# A helical minibinder against a Saprospiraceae DUF4136 protein

A phenylalanine on one of the target's helices marks this site, alongside a methionine, leucines and a border of polar side chains. The target is a DUF4136 domain-containing protein from a Saprospiraceae bacterium, possibly just one domain of it.

Target sequence: MKYFGFIVLFLFSFSCKTQQLPPDQYKDAQISFGSGGGFSGEYHEYTLLDDGRLFQKNRDGQSYTFLKKLNTSTTTQLFQNIKTFGIDSYKYNEPQNLYYFLSYSTPNTTNKIVWSGQPENKLSTINSMYKLLVTHTKISTK

Starting binder, with 73 residues and three helices: MSLAEFLAALKDLEIQLGKFVQQIKDAKKEILEQTGGNPSEEDQALFASEKEFSQLYKNFEKQYNDMVEDYNQ

This is the structural model for those sequences.
Amino acid sequence: MKYFGFIVLFLFSFSCKTQQLPPDQYKDAQISFGSGGGFSGEYHEYTLLDDGRLFQKNRDGQSYTFLKKLNTSTTTQLFQNIKTFGIDSYKYNEPQNLYYFLSYSTPNTTNKIVWSGQPENKLSTINSMYKLLVTHTKISTK
Amino acid sequence: MSLAEFLAALKDLEIQLGKFVQQIKDAKKEILEQTGGNPSEEDQALFASEKEFSQLYKNFEKQYNDMVEDYNQ
């Protein structure tokens, strides 16, 4: 019976979890952020996908650990902040001893901003966006 | 771009700045809840940003309202 096969397929679609692509295969916008250098030489990198999934890049540089999924409204506004503050086009790459970075990427474009120290003017805004993003790596989802 | 279009774009920027400030405030509230009112020094740097951008938002709002008032004269 043709309708029975369609109904069963429809019910499987309700039960099926859609597999989500990891950051290195993701086909939409993402924000990468973190820090490096300093006395310790430690490197920390996180990636937020525009579907709300937040990852930490592992020390092997090739795999990711899922941290949490942010709610849609929070994710949407974080990505809107990129456009509002021109983070997708602002050019600044001045790494010093301890540096921070914030990157906006799509499959077709990437913009990465790297700064150090106590930023002023436009970099103060970018640094505050960075701190807001880092806060999400620490706050437990309730 | 006409003056009316320019003022509309500035209003949109004001709205987005207010939403950014609200995101920082929401993060601050969550940090205070999770630390029992005892935030770290790193957390307190975000609180300084909340103060800075709240003042920036108030100043932007005043400048916008002054522009609208002048336009209507």

All structures here are predictions, and every outcome is computed from them, not measured.

That phenylalanine is target F85. Binder helix 1 runs past it, from Q16 beside target Q77 to Q34 beside target S140, while helices 2 and 3 meet the target between S124 and K138. Throughout, residues numbered 74 or higher are the target's, and lower numbers are the binder's.

## The long face of helix 1

The first mutant, L17→F + I31→L, ranks far better than the start. F17 keeps the contact with target F85, now between aromatic rings. Where I31 touched only T135, L31 also reaches K138 and I139, perhaps because leucine branches farther from the backbone. Binder D43 gains a salt bridge to K138, Q34 a hydrogen bond to the K138 backbone, and A45 a backbone hydrogen bond to K131. Neither substitution can be credited alone, and both enter the running best.

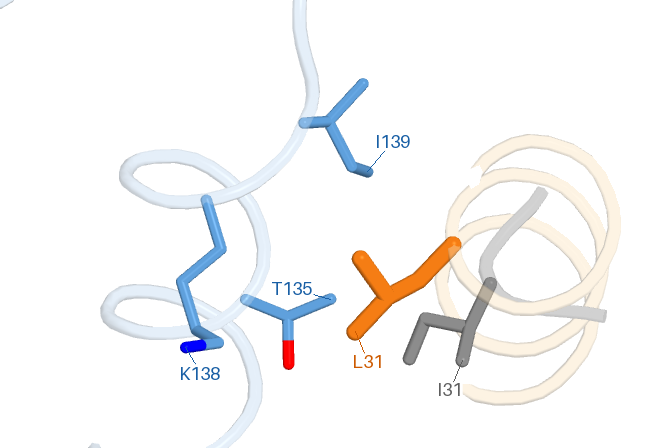
I31→L beside target T135, K138 and I139, with the old side chain gray, the new one orange and target residues blue. Here and below, any dashes link polar atoms that lie close in one sampled model; only those that persist from model to model count as bonds in the text.

With F20→L + Q23→D + F47→A, predicted affinity falls sharply, and the binder cannot be placed reliably. In the running best, F20 lies against target N81, F85, S128, M129 and L132. Q23 hydrogen-bonds to N81 and the T74 backbone, and loop residue F47 touches T135. Shrinking all three plausibly removes too much support.

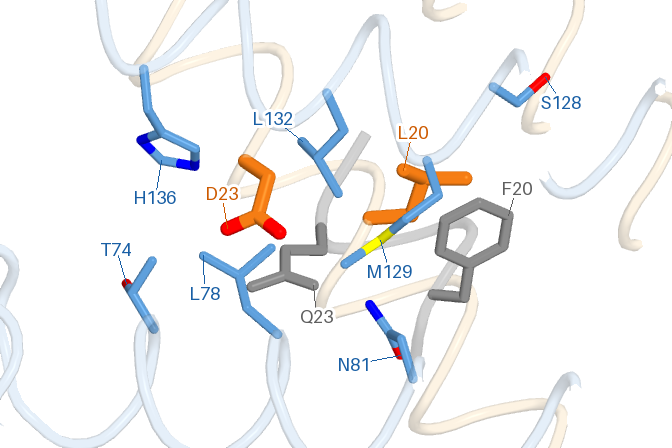
F20→L and Q23→D, with the mutant laid onto the earlier design's pose, near target T74, L78, N81, M129 and L132.

F20→L + A27→T + L31→R also ranks far worse, with no dependable placement. Besides removing the ring at 20, it alters both helix 1 residues that rest on target T135. Threonine is less suited to helices than alanine, and arginine brings positive charge toward K138, so any of the three could contribute.

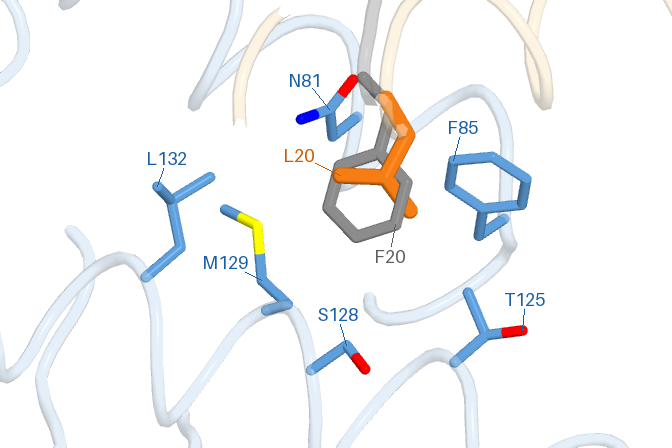
F20→L among target N81, F85, T125, S128, M129 and L132.

Q23→E + Q34→R is predicted to weaken binding greatly, leaving the binding mode uncertain. Glutamate matches the shape of Q23 but lacks its hydrogen-bond donor and would put a charge beside target L78 and L132. Arginine replaces an amide bonded to the backbone of K138 and S140, and might be repelled by the lysine.

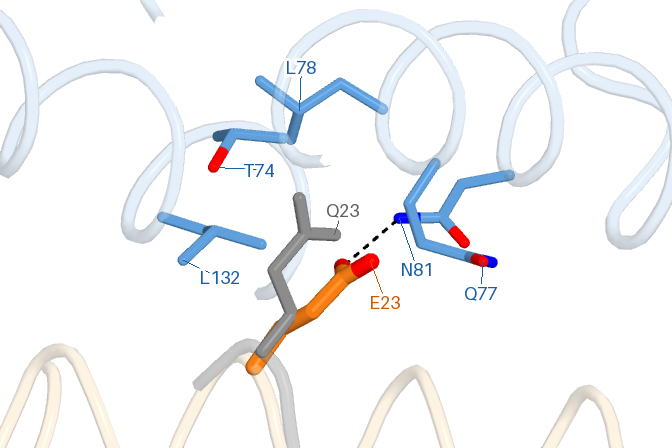
Q23→E near target T74, Q77, L78, N81 and L132.

## Around target T135 and I139

The modelled interface deteriorates markedly with A27→L + E30→R + D43→E. A27 touched only target T135, whereas L27 adds L132, H136 and I139. R30 stays against I139, but E43 does not keep the K138 salt bridge despite having the same charge as aspartate. Binder Q23 also loses its hold on T74 and L78, suggesting that added bulk at 27 disturbs neighbouring contacts.

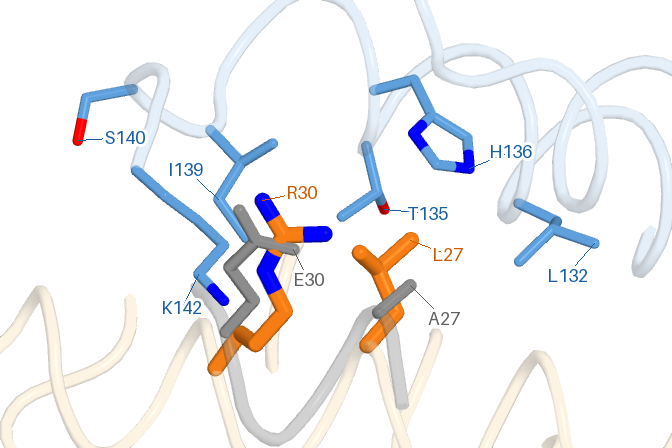
A27→L and E30→R beside target L132, T135, H136, I139, S140 and K142.

K19→R + A27→L ranks far below the running best. R19 touches target Q77 as lysine did, and L27 makes the same wider contacts as before. Binder E33 gains a salt bridge to K142, but L31 leaves T135 and K138, and Q34 loses its bond to the K138 backbone. Both L27 mutants give up contacts a helical turn away, so leucine may act as a wedge.

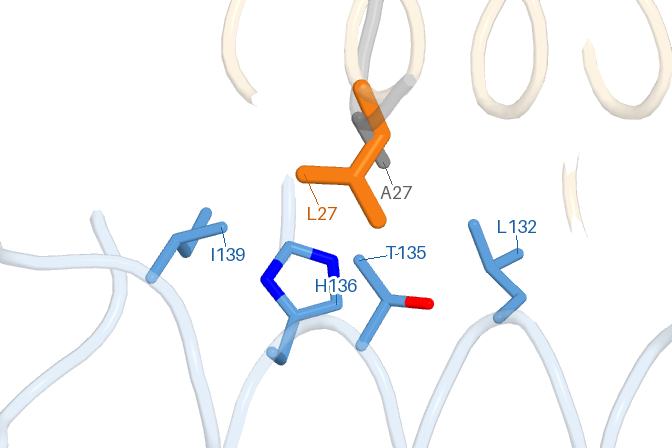
A27→L against target L132, T135, H136 and I139.

Predicted affinity drops steeply for F20→V + E30→M + D43→Q. Valine still reaches target F85 and M129 but no longer N81, S128 or L132. M30 retains I139, while neutral Q43 cannot form the K138 salt bridge. Binder I24 and F53 pick up contacts around the site of the missing ring, apparently without making up for the losses.

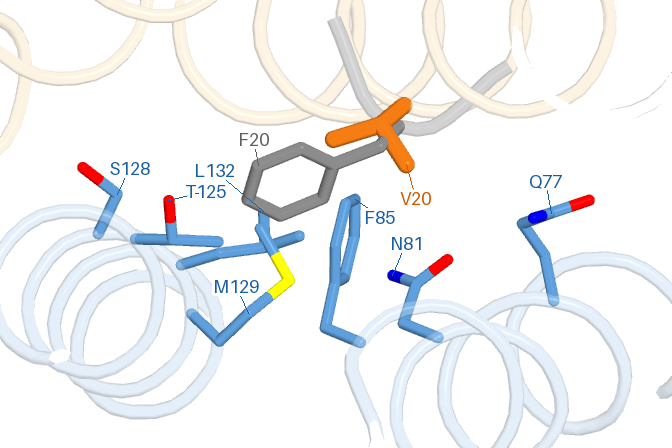
F20→V surrounded by target Q77, N81, F85, T125, S128, M129 and L132.

## The binder's body and helix 2

F6→L + K51→E + V68→I is predicted to strengthen binding substantially. Position 6 is in helix 1, positions 51 and 68 are in helix 3, and none touches the target consistently before or after. Elsewhere, binder E52 gains a salt bridge to K131, and L56 settles against T125 and S128. The L31 contact with I139, the S49 bond to S128 and the F53 contact with T125 disappear.

The effect seems indirect. Altered packing within the binder could reposition helix 3, and a more negative surface might suit the target's lysines, but the contacts do not establish a cause. All three substitutions join the running best.

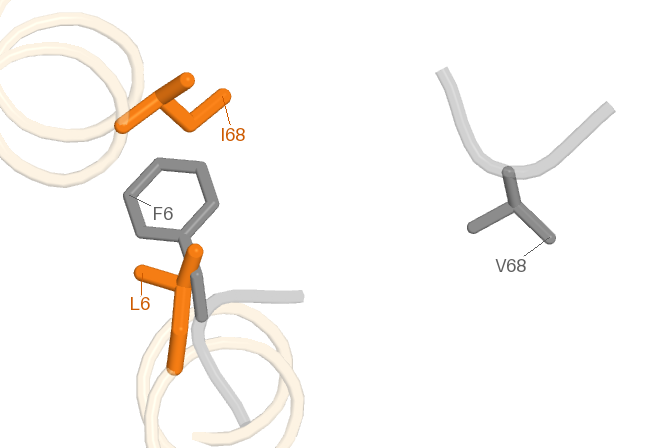
F6→L and V68→I, with no target residue close enough to be drawn.

A45→G + F47→R ranks much worse than this new running best. A45, in helix 2, made a backbone hydrogen bond to target K131, which G45 only grazes. F47, by now only brushing K131, becomes an arginine with no lasting target contact. Binder A27 and L31 lose T135, and Q16 loses its bond to Q77. Glycine's flexibility and the loss of an aromatic ring may loosen the binder's fold.

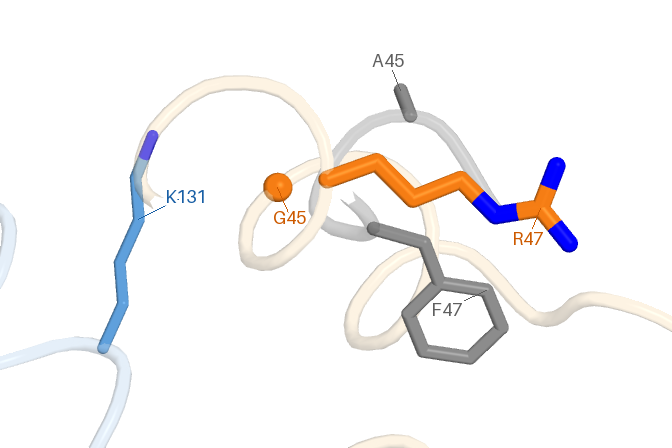
A45→G and F47→R near target K131, with the old binder laid onto the new pose.

## Contacts along helix 1

For I24→M + E30→D, the modelled interface deteriorates considerably. M24, like isoleucine, only skims target S128 and L132. D30 keeps I139 and adds a salt bridge to K142. However, binder F17 parts from F85, L31 from K138, and Q34 no longer lies against S140. The new charge pair at the edge may be a poor trade for that packing.

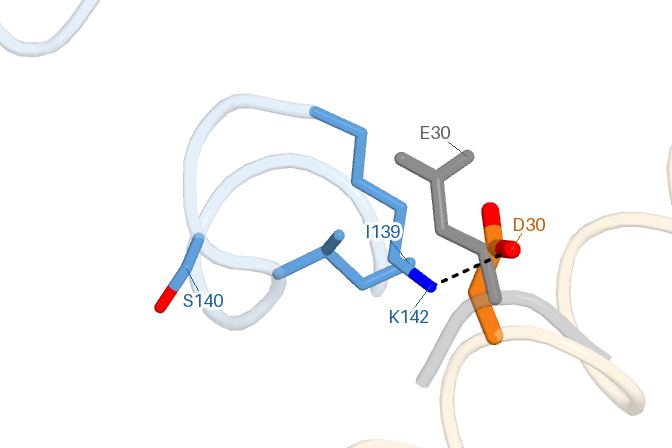
E30→D beside target I139, S140 and K142.

Q23→N + A27→R + A45→G is predicted to weaken binding by a wide margin. The shorter N23 hydrogen-bonds to target Q77 and N81 but lets go of T74, L78 and L132. R27 bonds to T135 and reaches L132 and H136, while G45 gives up the K131 bond. The binder shifts, with Q16 and K19 losing Q77, possibly to make room for the arginine.

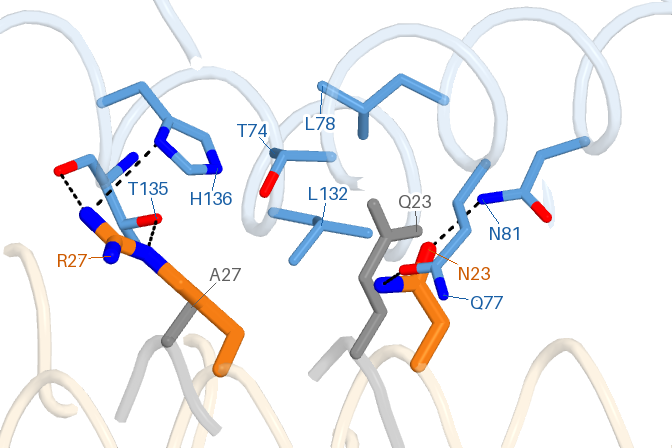
Q23→N and A27→R among target T74, Q77, L78, N81, L132, T135 and H136.

F20→L + Q34→D + Q63→S ranks far worse. This time the leucine at 20 can be placed, and it retains only target F85 from the ring's broad footprint. D34 bonds to S140 but loses K138 and I139. In helix 3, S63 drops the bond that Q63 made to the T84 backbone. Each side chain is smaller, and lost reach is a likely explanation.

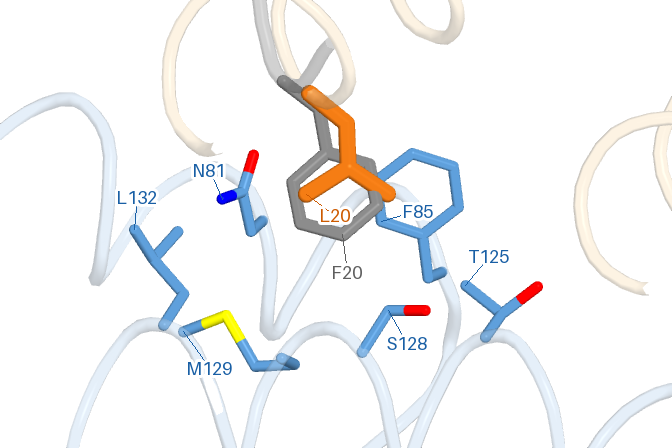
F20→L with target N81, F85, T125, S128, M129 and L132.

Predicted affinity falls a long way with Q23→I + Q34→W. Isoleucine preserves the packing against target Q77, L78 and L132 but cannot bond to T74 or N81. Tryptophan touches I139 and loses the bonds to the K138 and S140 backbone. Nonpolar contact does not appear to compensate for the missing hydrogen bonds, though the two positions cannot be judged separately.

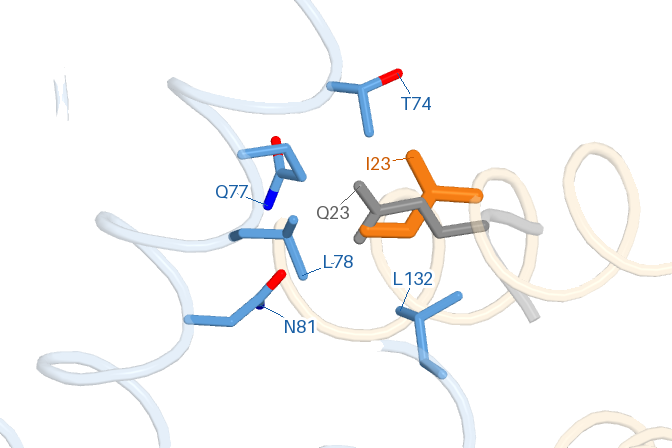
Q23→I near target T74, Q77, L78, N81 and L132.

## The target's lysines and the edges of the site

L31→Y + D43→R + E52→F ranks much worse, and no reliable complex emerges. It removes the D43 salt bridge to target K138 and the E52 bridge to K131. Arginine would probably repel K138, and tyrosine may crowd the space that L31 fills beside T135.

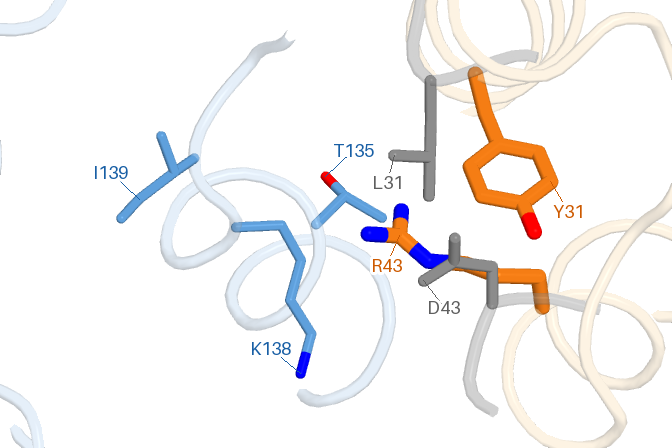
D43→R and L31→Y beside target T135, K138 and I139.

Q16→L + F20→L + A27→K is predicted to weaken binding severely, again leaving the binder's position unresolved. Leucine cannot replace the Q16 hydrogen bond to target Q77, position 20 loses its ring, and a long, charged side chain replaces the methyl facing T135. The contribution of each is unknown.

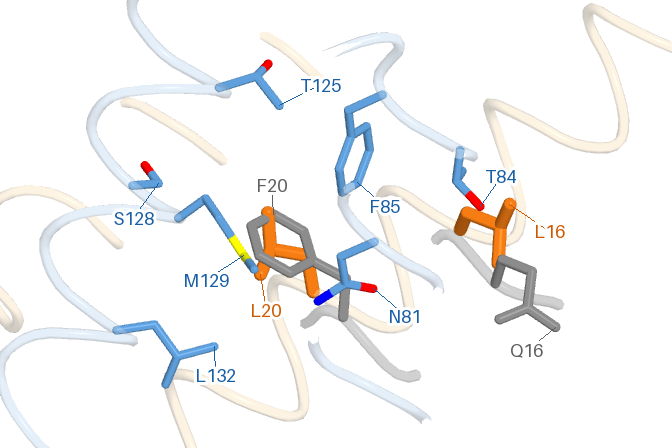
F20→L and Q16→L near target N81, T84, F85, M129 and L132.

With K19→T + E52→W + L56→Y, the modelled interface deteriorates greatly. T19 scarcely reaches target Q77. W52 exchanges the K131 salt bridge for hydrogen bonds to S124 and S128, and Y56 only brushes F85 and T125, where leucine sat against T125 and S128. Binder Q16 and Q23 lose their bonds to Q77 and T74, hinting that the larger rings or the shorter residue at 19 unsettle helix 1.

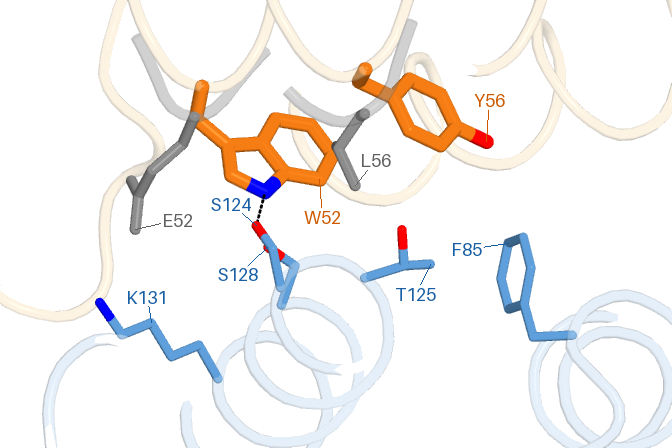
E52→W and L56→Y near target F85, S124, T125, S128 and K131.

## The complex as a whole

The best design overall is the eighth mutant, carrying F6→L + L17→F + I31→L + K51→E + V68→I. It ranks far better than the start, and its interface is predicted with confidence.

Final binder: MSLAELLAALKDLEIQFGKFVQQIKDAKKELLEQTGGNPSEEDQALFASEEEFSQLYKNFEKQYNDMIEDYNQ

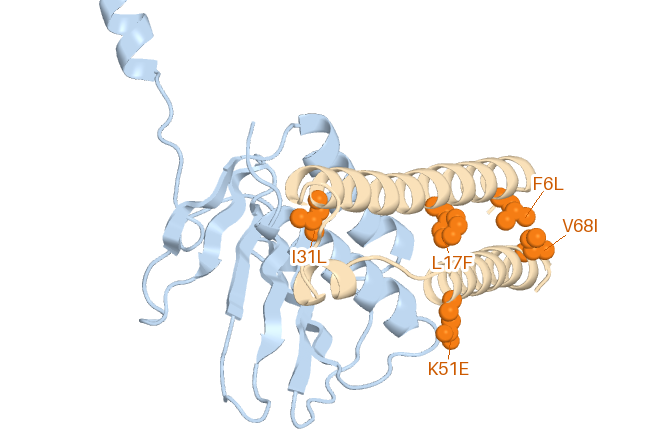
The final complex, with the target pale blue, the binder pale orange and side chains that differ from the start as orange spheres.

Every mutant combines substitutions, so preferences at single positions remain inferences. The predictions favor phenylalanine at binder position 20, spanning target F85, M129 and L132, with F17 alongside. Facing T135, they favor a small alanine at 27 and leucine at 31. Glutamines at 16, 23 and 34 supply the reach and neutral hydrogen bonding for Q77, for T74 and N81, and for the K138 and S140 backbone, respectively.

On the other helices, the models favor acidic E42 and D43 opposite K138, and E52 opposite K131. A45 and L46 support that stretch, L56 covers T125 and S128, N59 bonds to N121 and T125, and Q63 bonds to the T84 backbone. Residues away from the target also appear to matter.

The predictions argue against shrinking F20, enlarging A27, replacing Q23 or Q34, putting glycine at 45, or removing the acids that face the lysines. New contacts repeatedly accompany a worse ranking when established ones are lost, so the models favor keeping the whole of helix 1 seated.